# Shaping a nanobody against archaeal ribosomal protein uS10

The target is uS10 from Archaea, a protein of the small ribosomal subunit. The site the nanobody addresses spans a helix and a neighbouring strand near the end of the target chain.

Target sequence: MQQARVKLRSTSQEKVDDLAEEIVEIGDEYEAEISGPVPLPTKNMNITTRKAPDGEGSSTIERYEMHVHKRLIDVKDSERALRQVMRVHVPEGVDIEIELME

Starting nanobody sequence: ELQLVESGGGLVQAGGSLTVSCAASGRSLRNFLLGWSRQAPGKERELVAVINTNGFAAYADTVKGRFTISRDNAKNTLYLQMNSLKPEDTAMYYCAAEDEAAPGIDYWGQGTQVTVSG

Folding the sequences together gives this model.
């Protein structure tokens, strides 16, 4: 029987954790065996942008730091739960990957 | 009622590419969870790829990175692009649909054969 491995990532910890909780609740509702959510290592991304020049004759550089939060959830032993996870609404700004495994 | 017809299967050499299609009639696919399954001789049918109504897709680990599922709601058609084909991909490929409003009721096509020689 195949299982679903769900990987979530976002710069918003709240959105990642809320979606992870929703997936766990789906598993509980459909009597699936849930492993996780497991936090994976957080990545720091630095984004350097150039502001529009002002009238002072120099360019302004801004640097932003973003943290990428990751969670791993395995959904096992329920094809119904797997199908319901595929139907979950993914909020804007969250990336989801689902891999089907034996 | 919804009817699914697969096409595009055939013989292809290992390393090659092939696109299979699933044309739907009778109902719009817009609100269906769609998928491709395959069955090799002597094996159970396995789910290869699935795509939800919003376009998010999941793949079996054996095909991830090589296969791409897509849907075109305007043409009422589901696609599976298969790249870097291996002899192990040889199977009958079936299109499947599950109505979001009626979970548990599945529609299946009759399948299209994909044969990969290597």
């Amino acid at each position: 029987m195949q299982q679903a491995r769900v990987k979530l990532r976002s710069t918003s910890q709240e959105k990642v954790d809320d979606l992870a909780e929703e997936i766990v609740e789906i598993g509980d509702e459909y009597e699936a065996e849930i492993s996780g959510p497991v936090p994976l290592p957080t990545k720091n991304m630095n984004i350097t942008t150039r502001k529009a020049p002002d009238g002072e004759g120099s360019s302004t550089i801004e640097r932003y730091e973003m943290h990428v939060h990751k969670r791993l959830i395995d959904v096992k032993d329920s094809e119904r739960a797997l199908r319901q996870v595929m139907r979950v609404h993914v909020p804007e700004g969250v990336d989801i990957e689902i891999e089907l495994m034996e | 009622e919804l009817q699914l017809v697969e096409s595009g299967g055939g013989l292809v050499q290992a390393g090659g590419s092939l696109t299979v299609s699933c044309a739907a009639s009778g109902r719009s696919l817009r609100n269906f969870l769609l998928g491709w399954s395959r069955q090799a001789p002597g094996k159970e049918r396995e789910l290869v790829a699935v795509i939800n109504t919003n376009g998010f897709a999941a793949y079996a680990d054996t095909v991830k990175g090589r296969f791409t599922i897509s849907r075109d709601n305007a043409k009422n058609t589901l696609y599976l692009q298969m790249n870097s084909l291996k002899p192990e991909d040889t199977a009958m490929y079936y299109c499947a649909a599950e109505d979001e409003a009626a979970p548990g009721i599945d529609y299946w096509g009759q399948g299209t054969q994909v044969t990969v020689s290597g």

Residues are numbered sequentially along each chain, not by an antibody scheme, and every mutation is in the nanobody. The target's helix presents Glu79, Arg80, Arg83, Gln84, Met86 and Arg87, while its strand alternates hydrophobic Ile96, Ile98 and Leu100 with acidic Glu97 and Glu99. All structures and outcomes here are computed predictions, plausible but untested by experiment.

## The CDRs and the target's helix

The first design combines L33W in CDR1 with N52E in CDR2, and predicted affinity falls. In the starting nanobody, Leu33 rests against the target's Arg83 and Met86, and Asn52 hydrogen-bonds to that methionine's backbone. The variant cannot be placed reliably. Tryptophan may be too bulky, and glutamate cannot donate a hydrogen bond as asparagine does, but the two effects cannot be separated.

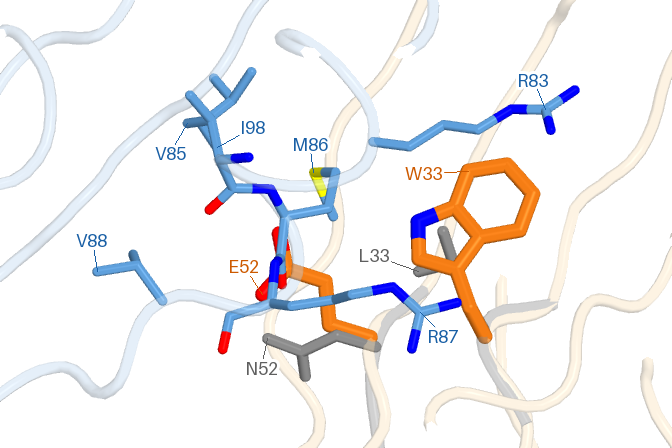
L33W and N52E are laid onto the earlier pose, with old side chains gray, new ones orange and target residues, including Arg83, Met86 and Arg87, blue. These views use one predicted model apiece and draw its polar contacts as dashes; the discussion ignores those that don't recur across predictions.

D99E, in CDR3, leaves predicted affinity about the same. The nanobody's Asp99 only grazes the target's Arg87, whereas the glutamate variant makes a backbone hydrogen bond with it. This brings no clear benefit, so the starting sequence remains the best design so far.

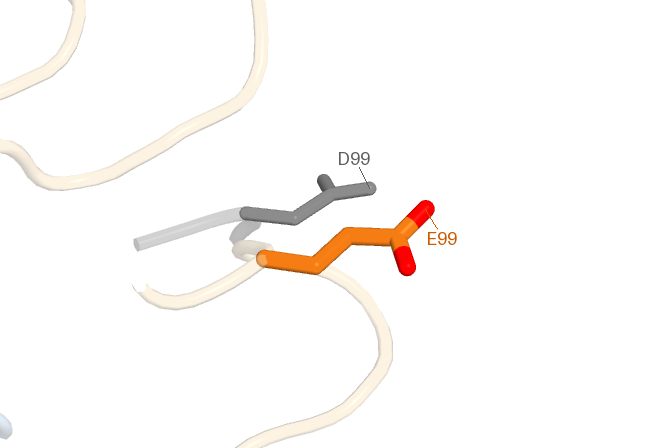
D99E is shown with no target residue near enough to draw.

With D106L, also in CDR3, predicted affinity rises sharply. The nanobody's Asp106 forms a salt bridge with the target's Arg83, and leucine replaces it with packing against the same residue. Arginine has a hydrocarbon stem as well as a charged tip, and leucine may cover it without the cost of stripping water from a carboxylate. D106L is carried forward.

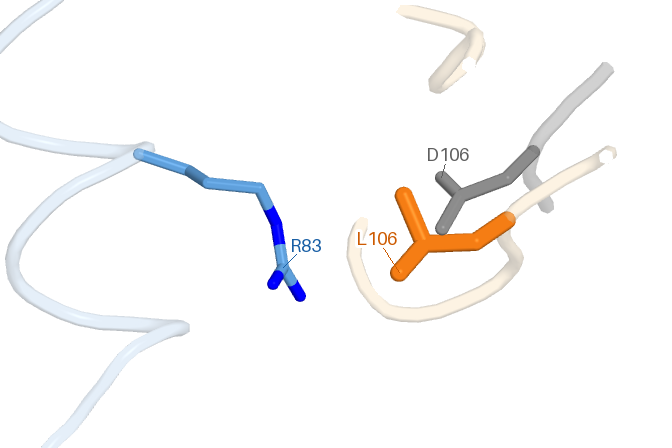
D106L is shown beside the target's Arg83.

Pairing L33D in CDR1 with Y59F in CDR2 gives much lower predicted affinity, and no dependable binding arrangement emerges. Aspartate puts a charge where leucine lay against the target's Arg83 and Met86. The nanobody's Tyr59 bonds to the target's Leu100 backbone to backbone, which phenylalanine could also do. L33D is therefore the likelier cause, though it is not tested alone.

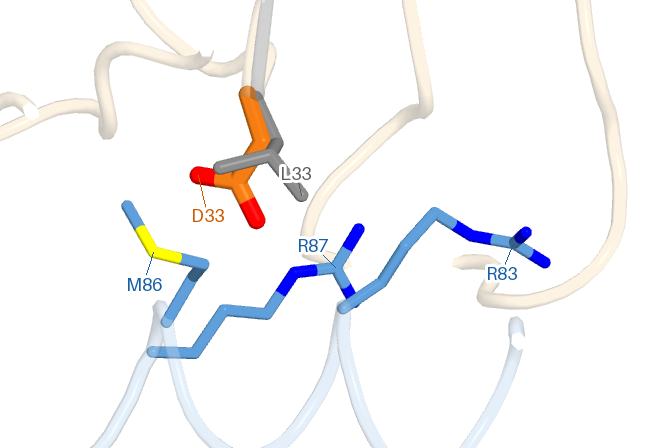
L33D is laid onto the earlier pose near the target's Arg83, Met86 and Arg87.

V50Y, in CDR2, makes predicted affinity rise. Valine touches only the target's Met86, while tyrosine reaches Arg83 too, suggesting that the ring covers more of the helix. The nanobody's framework Leu47 also shifts its packing from the target's Leu100 to Gln2. V50Y joins D106L in the best design so far.

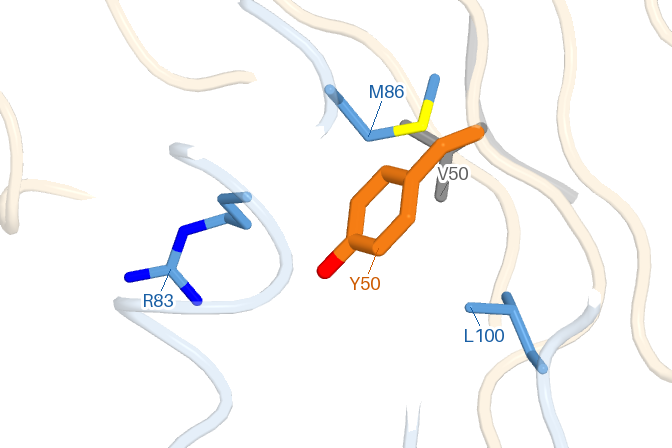
V50Y is shown with the target's Arg83, Met86 and Leu100.

The next design adds L29I in CDR1 and E100D in CDR3, and predicted affinity is higher. Neither residue at nanobody position 29 holds a steady target contact. At position 100, glutamate merely brushes the target's Arg87, but the shorter aspartate lies against it and forms a salt bridge. The nanobody's Leu33 now reaches that arginine too, and its Leu47 regains the target's Leu100. The contacts point to E100D without isolating it, and both mutations are kept.

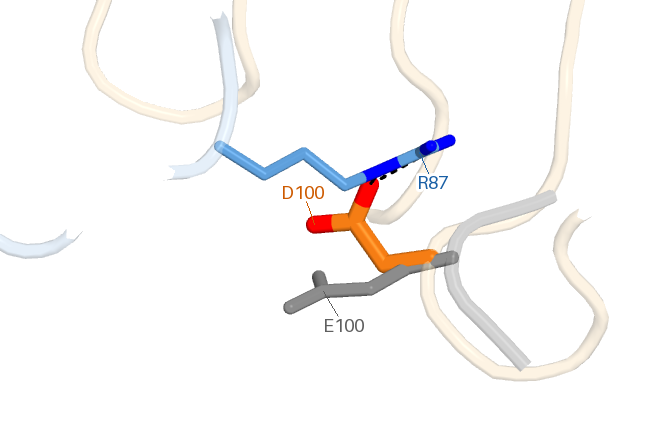
E100D is shown next to the target's Arg87.

## CDR2 and CDR3 across the strand and helix

I51L, in CDR2, has little effect on predicted affinity. Both isomers make only glancing contact with the target's Met86, so their difference in shape probably matters little. Isoleucine stays.

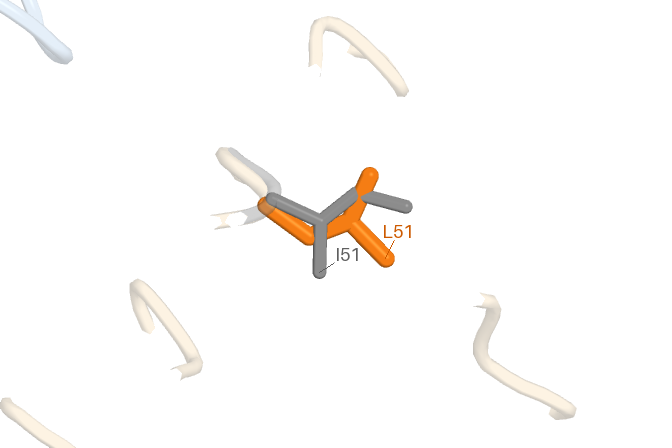
I51L is shown without target residues, as none lies close enough.

When F56Y in CDR2 accompanies L106F in CDR3, predicted affinity falls steeply. In the best design so far, Phe56 sits against the target's Met86, Ile96 and Ile98. Tyrosine keeps both isoleucines and hydrogen-bonds to their backbone, but leaves the methionine. The nanobody's Phe106 still meets the target's Arg83, while a salt bridge from framework Arg45 to the target's Glu79 disappears. Burying a hydroxyl or fitting a larger ring could be costly, but neither mutation can be singled out.

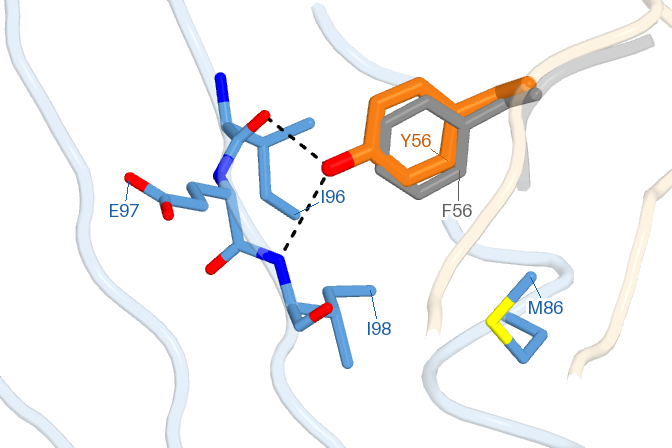
F56Y is shown with the target's Met86, Ile96, Glu97 and Ile98.

Predicted affinity is lower with E98D, in CDR3. The nanobody's Glu98 lies against the target's Arg83 and Arg87 and forms salt bridges with both. Aspartate keeps the bridges but loses the packing on Arg87, as does the nanobody's Leu33. Glutamate's length thus seems to matter along with its charge.

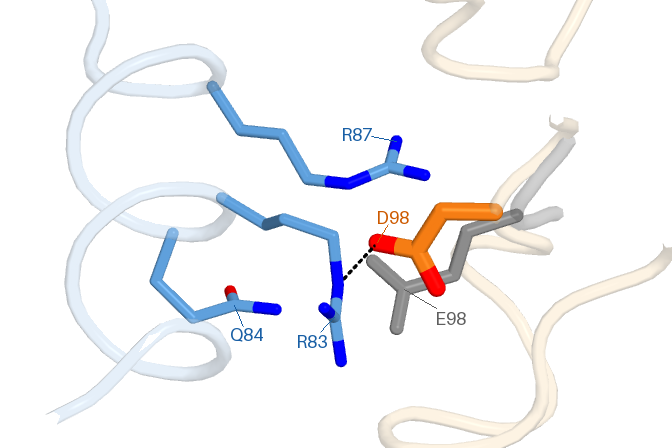
E98D is shown among the target's Arg83, Gln84 and Arg87.

F56L, in CDR2, leaves predicted affinity essentially level. Leucine retains the target's Ile96 but gives up Met86 and Ile98, so a smaller hydrophobic side chain appears sufficient here. The best design so far keeps phenylalanine.

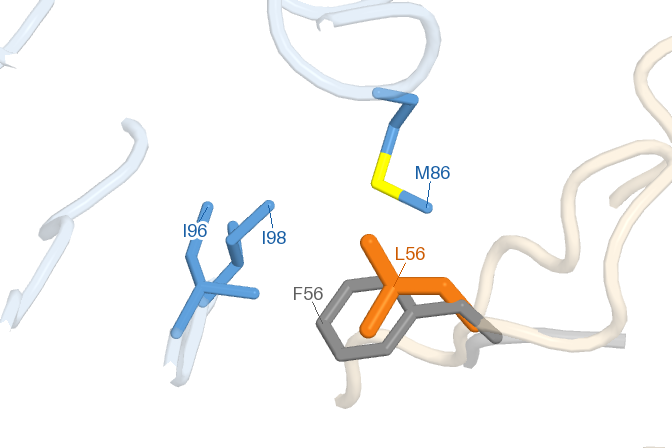
F56L is shown beside the target's Met86, Ile96 and Ile98.

## CDR3 near the target's Arg80

With G104K, predicted affinity hardly moves. The nanobody's Gly104 scarcely reaches the target's Arg80, and lysine settles against Gln84 on the same helix. The nanobody gains hydrogen bonds through Glu98 and Asp99, but its Leu33, Glu98 and Asp100 stop packing against the target's Arg87. Gains and losses may cancel, and glycine stays.

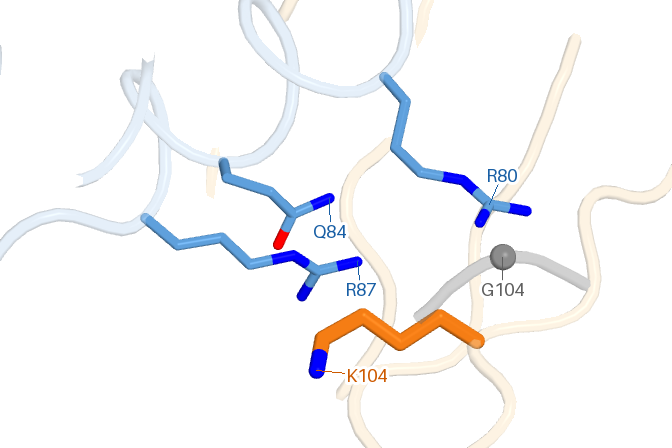
G104K is shown with the target's Arg80, Gln84 and Arg87.

G104D puts the opposite charge there, and predicted affinity falls. Unlike glycine, aspartate forms salt bridges with the target's Arg80 and Arg83. The nanobody's Leu47 loses the target's Leu100, but that also happens in neutral designs, so the contacts do not explain the result.

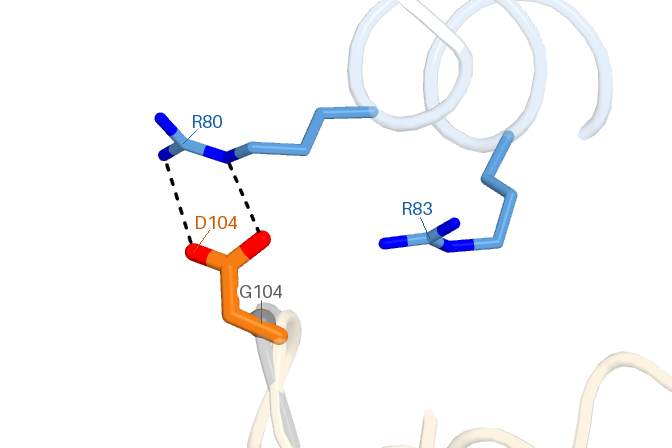
G104D is shown near the target's Arg80 and Arg83.

## Around the target's Met86 and Arg87

N52W, in CDR2, sends predicted affinity far lower. The nanobody's Asn52 hydrogen-bonds to the backbone of the target's Met86, and with tryptophan the complex has no well-defined arrangement. A large ring probably cannot fit where a small amide approaches the main chain.

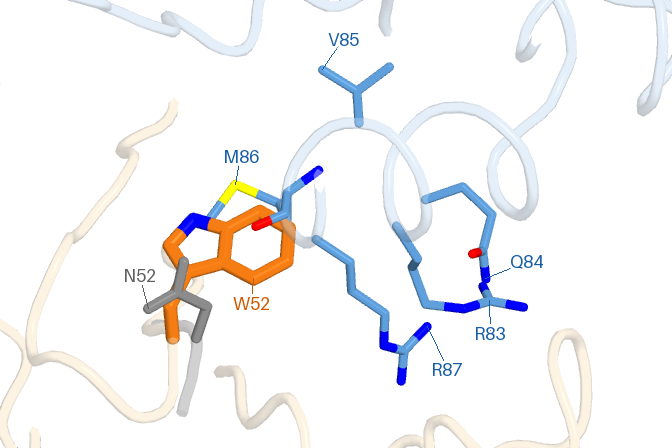
N52W is laid onto the earlier pose beside target residues Arg83 through Arg87.

Combining Y50V and F56L in CDR2 leaves predicted affinity roughly unchanged. Valine keeps the target's Met86 but loses Arg83, and leucine again touches only the target's Ile96. Given the earlier gain from V50Y, the value of tyrosine may depend on the surrounding residues. A new contact from the nanobody's Ala58 to the target's Leu100 might also compensate. Neither mutation is kept.

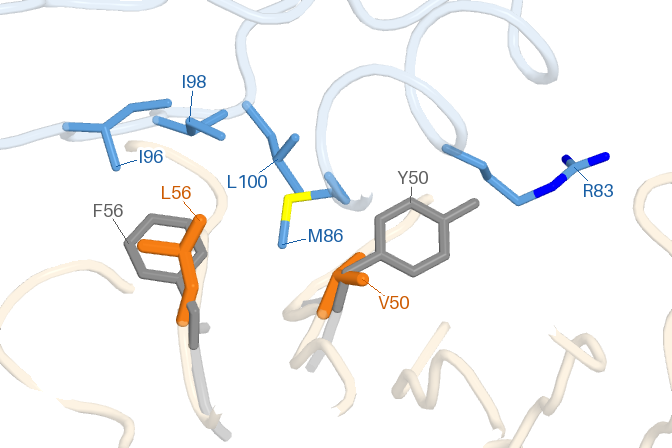
Y50V and F56L are shown with the target's Arg83, Met86, Ile96, Ile98 and Leu100.

L33R, in CDR1, brings a large fall in predicted affinity. Leucine here nestles among the target's Arg83, Met86 and Arg87, whereas the variant's placement is uncertain. A long, positive side chain would plausibly crowd this spot and repel the target's arginines.

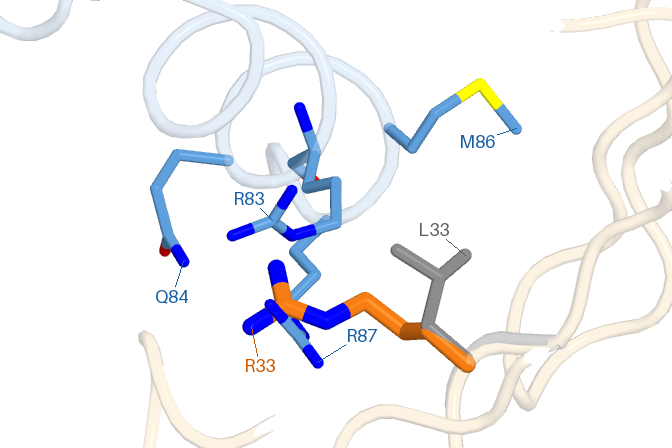
L33R is laid onto the earlier pose near the target's Arg83, Gln84, Met86 and Arg87.

Predicted affinity is much lower with E98W, in CDR3. Tryptophan removes the charge that pairs with the target's Arg83 and Arg87, and no trustworthy complex results. Together with E98D, this suggests a need for both negative charge and the proper reach.

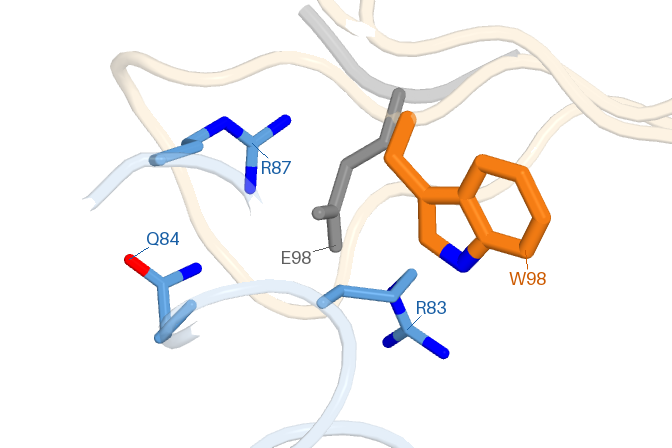
E98W is laid onto the earlier pose by the target's Arg83, Gln84 and Arg87.

D99E, now made in the best design so far, leaves predicted affinity about where it was. Both acids only skim the target's Arg87, consistent with a peripheral role for this CDR3 position. Aspartate stays.

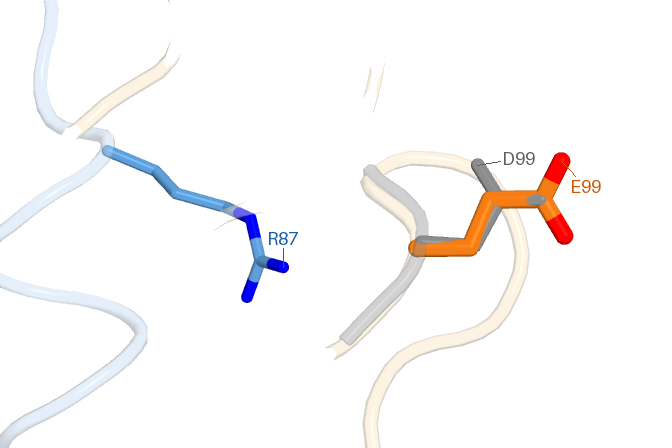
D99E is shown alongside the target's Arg87.

## The whole interface

The best design overall carries L29I, V50Y, E100D and D106L. Its predicted affinity is far higher than that of the starting nanobody, and its interface is modelled with confidence.

Final nanobody sequence: ELQLVESGGGLVQAGGSLTVSCAASGRSIRNFLLGWSRQAPGKERELVAYINTNGFAAYADTVKGRFTISRDNAKNTLYLQMNSLKPEDTAMYYCAAEDDAAPGILYWGQGTQVTVSG

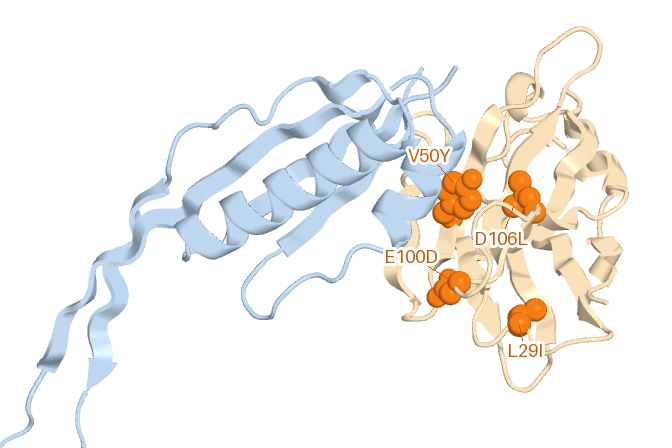
The whole complex is shown with the target pale blue, the nanobody pale orange and side chains that differ from the start as orange spheres.

The predictions favor a binder that surrounds the target's Arg83, Met86 and Arg87 with hydrophobic packing and well-placed acids. On the nanobody, that means leucine at 33 and 106, a small hydrogen-bonding asparagine at 52, glutamate at 98 and probably aspartate at 100. Tyrosine at 50 helps in one setting but seems dispensable in another.

Along the target's strand, either phenylalanine or leucine suits nanobody position 56. The modelled interface also retains backbone hydrogen bonds from the nanobody's Tyr59 and Asp61 to the target's Leu100, and a salt bridge from the nanobody's Lys64 to the target's Glu97.

The predictions disfavor charge or great bulk at nanobody position 33, tryptophan at 52 or 98, a shortened acid at 98, and F56Y combined with L106F. They also caution against adding acids simply because the target's helix is rich in arginine: aspartate at nanobody position 104 or 106 forms salt bridges, yet predicted affinity is higher with glycine and leucine, respectively.